Recognition of a DUF4806 domain by a helical minibinder

The starting design is a 75-residue minibinder that lays its second and third helices against a mostly helical surface of its target, a DUF4806 domain-containing protein from Ignelater luminosus. All structures and effects described here come from computation, and none has been confirmed by experiment.

Target sequence: MLDNILRNLEVINRVLERPADFPNLPVSNKTEYRCVEEFLSKDENFTYMTKRLSTIGGFNLRNTTMNMLKYLLTSQVAIKLNWSGKDKKPFKKTKMCCAIIDAVKLSYGASGPHTSDLSDKVIKESIQDWLKLAKSMYTYNVKKDT

Starting design: SSRDEEIIEFLLDAAEELIESGIEDKDEFLNFVIDKVEEFAEKFGINPDDVAVDLFEIFYEIWVEARERRRRRRQ

In silico complex, binder last:
């Protein structure tokens, strides 16, 4: 009896907290990618996304980072991204990347500065590795479909 | 199941190959993982995007342990 009421309250709170313009994920094209960046430009939306991402689990910092990337991005979009890019806004400067970093750190709460420094390096390397994996898997799938 | 046994055998064979390869370089390791994801996708008819992160994690742990054991033997 009480458990059903509490469960219903949790569902209602989740629906009421969700922004009306929350994007469809994972993004599958450049237009959807840009829409996510615009969505995240509002502080309330950024906070919501960081909280949403922080509920994604993993075996460790690296795996969790990659699971968040998989939730947000398709390999079709990933081929258009570079970590540091010269001619486009680099992924490292996007609000999406900032949300991932904040969400991973929220999930693994740091109690010491050495843990925080290692976390930044691991997160960065995990994103770079995932981008390479995604690009290769996209290339494989394109060849297979022909 | 027989399918599960084939997957386990694939992973054990790939792990042995990784250990014997002596790969120390991160880019060589990443190429190894990419090749194995493609082999897995082809053999089992699975979209590589669905398994790439999982296979990366499995082989990363094996790779780090293999490098550590080689380092200890040289001491």
């Amino acid at each position: 009896m009480l458990d059903n009421i509490l469960r219903n309250l949790e569902v209602i709170n989740r629906v009421l907290e969700r922004p009306a313009d929350f994007p469809n994920l994972p993004v599958s094209n450049k237009t959807e990618y840009r829409c996510v960046e615009e969505f995240l430009s509002k502080d309330e939306n950024f906070t919501y996304m960081t909280k949403r991402l922080s509920t994604i689990g993993g075996f460790n910092l690296r795996n969790t980072t990659m699971n968040m990337l998989k939730y947000l991005l398709t390999s079709q979009v990933a081929i258009k991204l570079n970590w540091s890019g010269k001619d486009k806004k680099p992924f490292k400067k996007t609000k999406m990347c900032c949300a991932i970093i904040d969400a991973v750190k929220l999930s693994y709460g740091a109690s010491g500065p050495h843990t925080s420094d290692l976390s930044d390096k691991v997160i960065k390397e995990s994103i770079q590795d995932w981008l390479k994996l995604a690009k290769s898997m996209y290339t494989y799938n394109v060849k297979k479909d022909t | 199941s027989s399918r599960d046994e084939e997957i386990i055998e694939f992973l054990l064979d790939a792990a042995e190959e990784l250990i014997e390869s002596g790969i120390e370089d991160k880019d060589e390791f990443l190429n190894f993982v990419i090749d194995k994801v493609e082999e897995f996708a082809e053999k089992f008819g699975i979209n590589p995007d669905d398994v790439a992160v999982d296979l990366f994690e499995i082989f990363y742990e094996i790779w780090v342990e293999a490098r550590e054991r080689r380092r200890r033997r040289r001491q």

Binder helix 2 follows the target from Asp129 to Tyr140, with Lys26 and Asp27 forming salt bridges to the target's Asp129 and Lys132. Helix 3 runs from the target's Asn141 and Met137, past Leu133 and Met66, to Arg62, which pairs with the binder's Glu57 and Glu61. Each variant is compared with the template, the best design up to that point.

1. A41W with P48Y is expected to reduce affinity greatly. Binder Ala41 only grazes the target's Tyr140, while Pro48 rests against its Met137, Tyr140 and Asn141. The variant has no reliable bound arrangement, perhaps because two large rings crowd this end of the interface.

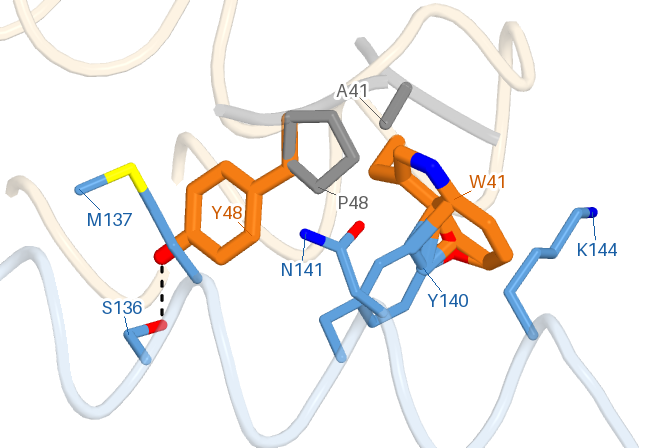
A41W and P48Y near target Met137, Tyr140 and Asn141, with old side chains in gray, new ones in orange and target residues in blue. These views use one predicted model apiece and draw its polar contacts as dashes; some don't hold up in repeat predictions, and the text doesn't count them.

2. Combining E57N and Y60F brings a steep fall in predicted affinity. Binder Glu57 engages the target's Asn60, Arg62 and Asn63, and binder Tyr60 leans on Arg62. The changes remove a charge and a hydroxyl near that arginine, but with no convincing complex modelled, their effects cannot be separated.

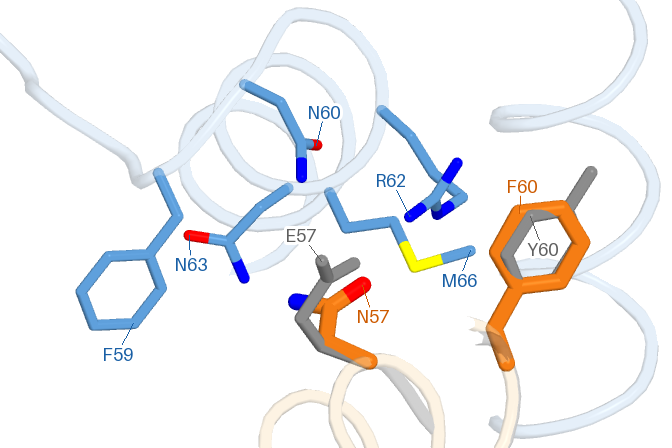
E57N and Y60F laid onto the template's pose, near target Asn60, Arg62 and Asn63.

3. L30D and Y60D together are expected to reduce affinity sharply. Binder Leu30 covers the target's Lys132 and Leu133, and Tyr60 lies against its Arg62. The model cannot place the variant with confidence. Short, charged aspartates probably substitute poorly for this packing, even with basic residues nearby.

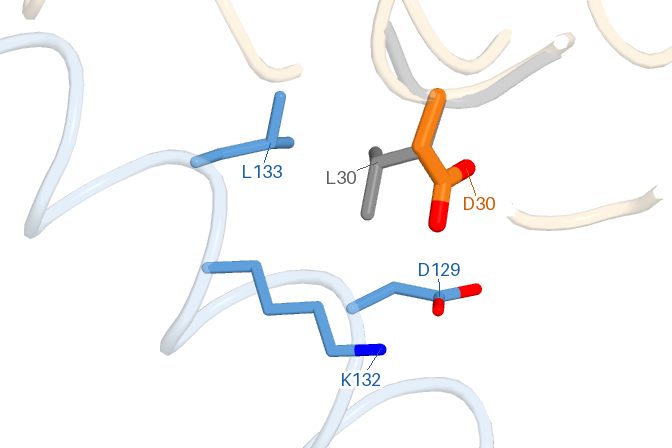
L30D laid onto the template's pose, near target Asp129, Lys132 and Leu133.

4. A large reduction in affinity is also expected from V33L with P48F. Binder Val33 has only marginal contact with the target's Leu133, and Pro48 sits against its Met137, Tyr140 and Asn141. No dependable complex emerges. As in variant 1, a ring at position 48 may be too bulky, although neither variant tests it alone.

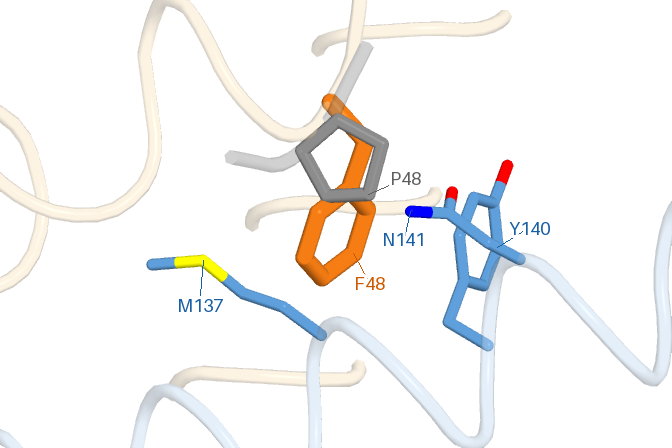
P48F beside target Met137, Tyr140 and Asn141.

5. F56Y with E57L is expected to reduce affinity. The binder's new Tyr56 keeps much of the phenylalanine's packing and hydrogen-bonds to the target's Arg62 and Asp129. Leu57, however, touches only the target's Asn63, giving up the glutamate's bonds to Asn60 and Arg62, and binder Glu61 also loses its salt bridge. These polar losses may outweigh the gains.

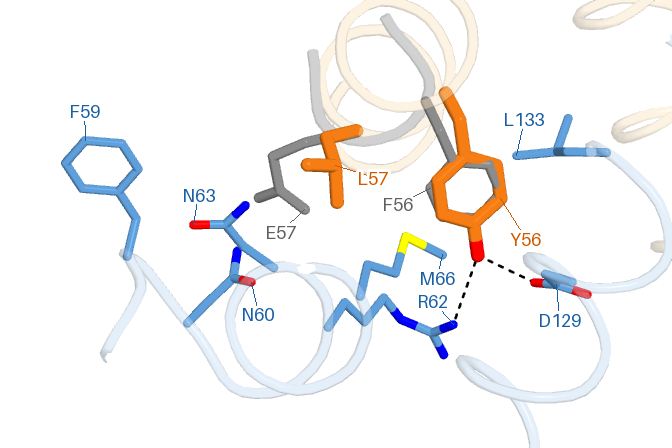
F56Y and E57L among target Asn60, Arg62, Asn63 and Asp129.

6. With V37A and E38D, predicted affinity drops a long way. Binder Val37 packs against the target's Met137, and Glu38 against its Tyr140. Both replacements are shorter and plausibly withdraw from these partners, though the variant's placement is too uncertain to show it.

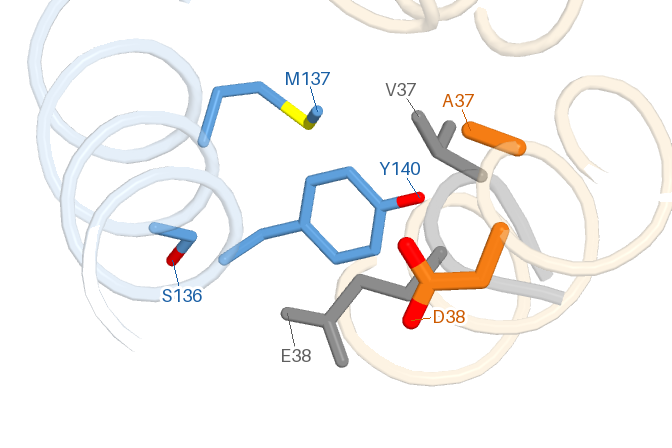
V37A and E38D facing target Ser136, Met137 and Tyr140.

7. The pair N31D and A52M is expected to enhance affinity. Binder Asn31 has no lasting partner, whereas Asp31 forms a salt bridge with the target's Lys132. Ala52 meets only the target's Met137, but the long, flexible Met52 also reaches Trp130, Leu133 and Ala134, apparently filling unused nonpolar space. Either change may drive the gain, and both enter the template.

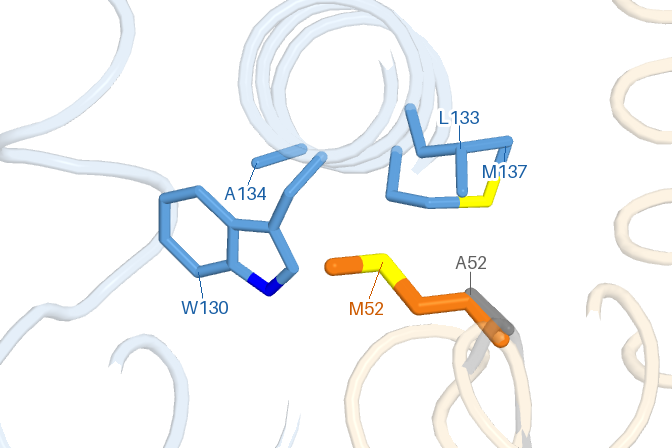
A52M among target Trp130, Leu133, Ala134 and Met137.

8. E42I with P48V leaves expected affinity essentially unchanged. Binder Ile42 cannot keep the glutamate's hydrogen bond to the target's Tyr140, while Val48 preserves the proline's packing on Met137 and Tyr140. Position 48 thus seems to accept a compact substitute. Neither change is kept.

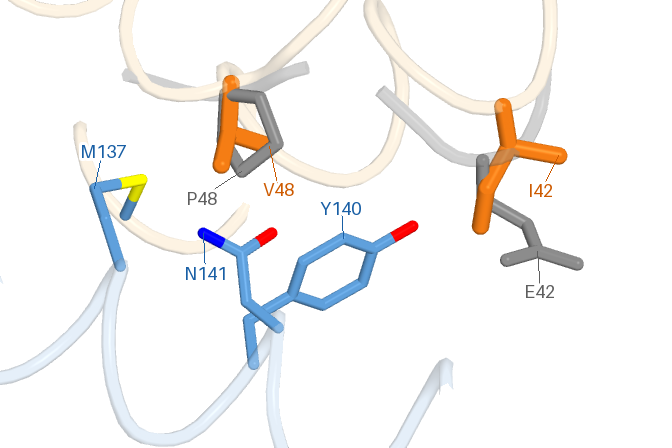
E42I and P48V near target Met137, Tyr140 and Asn141.

9. V37Y and M52V are expected to reduce affinity severely. In the template, binder Val37 and Met52 both touch the target's Met137. The variant finds no credible docking position. Valine probably cannot match methionine's reach toward the target's Trp130, and tyrosine may overfill the space at position 37.

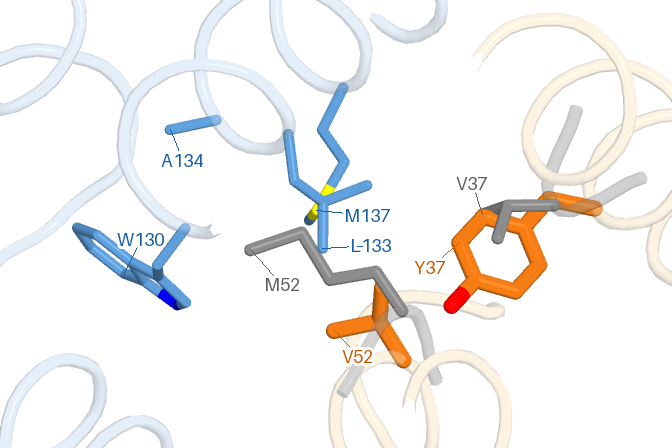
V37Y and M52V around target Trp130, Leu133, Ala134 and Met137.

10. A heavy loss of predicted affinity follows V53T with E57R. Binder Val53 lies against the target's Met66, and Glu57 pairs with its Arg62. Threonine brings a hydroxyl to a nonpolar contact, and arginine puts like charges together. Either could explain why no well-defined complex results.

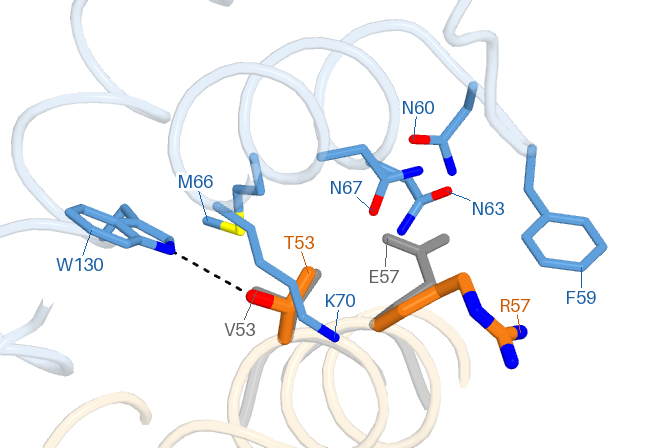
V53T and E57R near target Asn60, Asn63 and Met66.

11. Together, V37I and F56Y are expected to enhance affinity. Binder Ile37 stays on the target's Met137 with one more carbon. Tyr56 retains the ring's contacts with the target's Arg62, Met66, Asp129 and Leu133, and adds a hydrogen bond to Asp129. Binder Ile34 also gains contact with Leu133. Both changes are carried forward, and the result hints that E57L was the liability in variant 5.

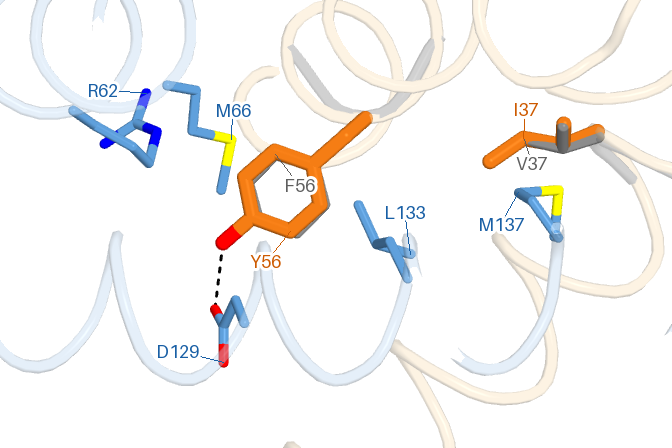
V37I and F56Y with target Arg62, Met66, Asp129, Leu133 and Met137.

12. Y56E with E57M has little net effect on expected affinity. Binder Glu56 loses the hydrogen bond to the target's Asp129 but pairs with Arg62 and still touches Met66 and Leu133. Met57 trades the glutamate's polar bonds for packing on the target's Phe59 and Asn63. Moving the acid by one position may compensate, so Glu57 appears replaceable in this setting. The template stands.

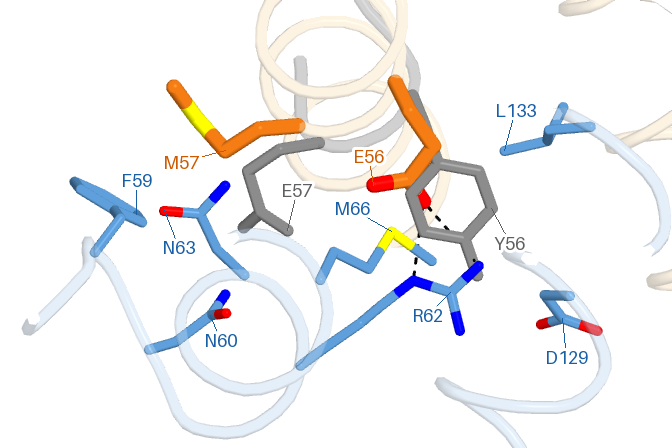
Y56E and E57M near target Phe59, Arg62, Asn63 and Met66.

13. Predicted affinity holds about level with K26H and Y56I. Binder His26 replaces a salt bridge to the target's Asp129 with a hydrogen bond and packing. Ile56 keeps only the target's Met66 and Leu133, and the salt bridges from binder Glu57 and Glu61 to Arg62 disappear. The contacts do not explain why these losses cost so little. The changes are not adopted.

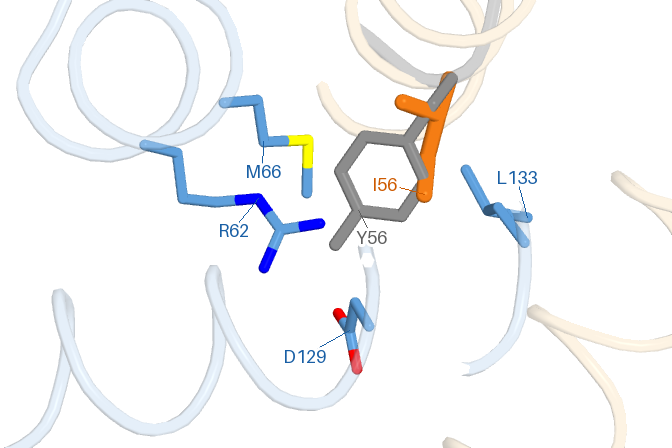
Y56I among target Arg62, Met66, Asp129 and Leu133.

14. K26R with V53K is expected to reduce affinity substantially. Binder Arg26 keeps the salt bridge to the target's Asp129 and reaches the backbone of Glu125. Lys53 still touches the target's Met66 and hydrogen-bonds to Asn67, but two packing contacts elsewhere are lost. The likelier problem is its positive charge, placed beside a nonpolar patch and near the target's Lys70.

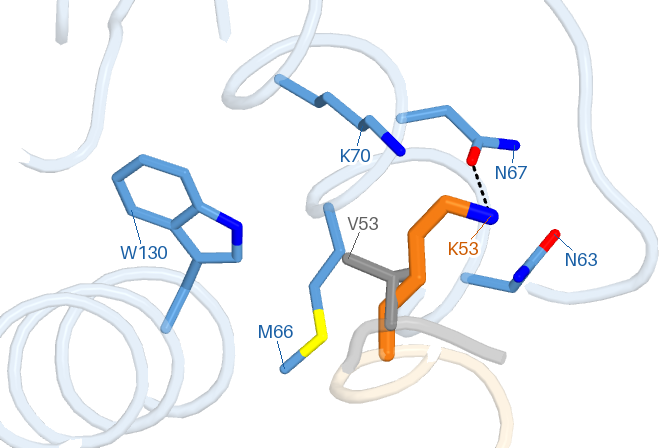
V53K near target Met66, Asn67, Lys70 and Trp130.

15. An enhancement of affinity is expected from E38I with V53I. Binder Ile38 offers the target's Tyr140 a wholly nonpolar side chain in place of glutamate. Ile53 extends the valine's contact with the target's Met66 to Lys70 and Trp130. Better packing plausibly outweighs the loss of a salt bridge between binder Glu42 and target Lys144. The template takes both changes.

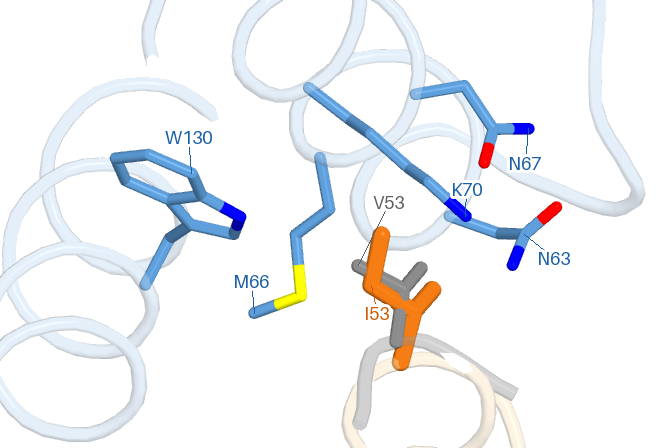
V53I against target Met66, Lys70 and Trp130.

16. K26R with F59L is expected to make no appreciable difference to affinity. Binder Arg26 again engages the target's Asp129 and Glu125, while binder position 59 makes no persistent contact as either residue. The apparent tolerance of Arg26 points to V53K as the main cause of the loss in variant 14. Neither change is retained.

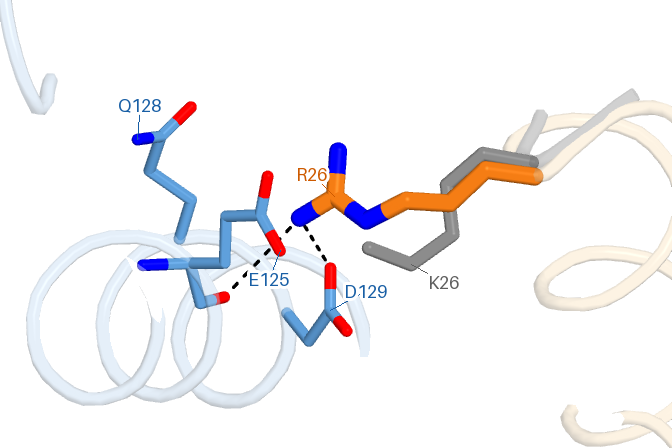
K26R beside target Glu125, Gln128 and Asp129.

The best design is variant 15, which carries N31D, V37I, E38I, A52M, V53I and F56Y. Its interface is modelled with confidence, and its predicted affinity is far above that of the starting design.

Final design: SSRDEEIIEFLLDAAEELIESGIEDKDEFLDFVIDKIIEFAEKFGINPDDVMIDLYEIFYEIWVEARERRRRRRQ

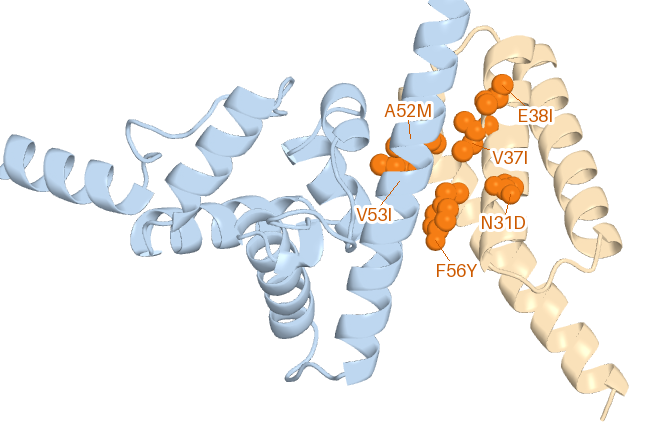
The final complex, with the target in pale blue, the binder in pale orange and side chains that differ from the start as orange spheres.

The predictions favor a binder that covers the target's Met66, Trp130, Leu133, Met137 and Tyr140 with well-fitted nonpolar side chains: methionine at binder position 52, isoleucine at 34, 37, 38 and 53, and something compact at 48. Tyrosine at 56 combines packing with a hydrogen bond to the target's Asp129, though other residues are tolerated there. Around this core, the favored design matches the target's charges, with Lys26 facing Asp129, Asp31 facing Lys132, and Glu57 and Glu61 facing Arg62. Several of these pairings can be exchanged or lost at little predicted cost.

Because changes come in pairs, the cautions are inferences. The predictions argue against large rings at binder positions 37, 41 and 48, shorter side chains at 37, 38 and 52, aspartate at 30 and 60, polar or charged residues at 53, and a positive charge at 57 opposite the target's Arg62.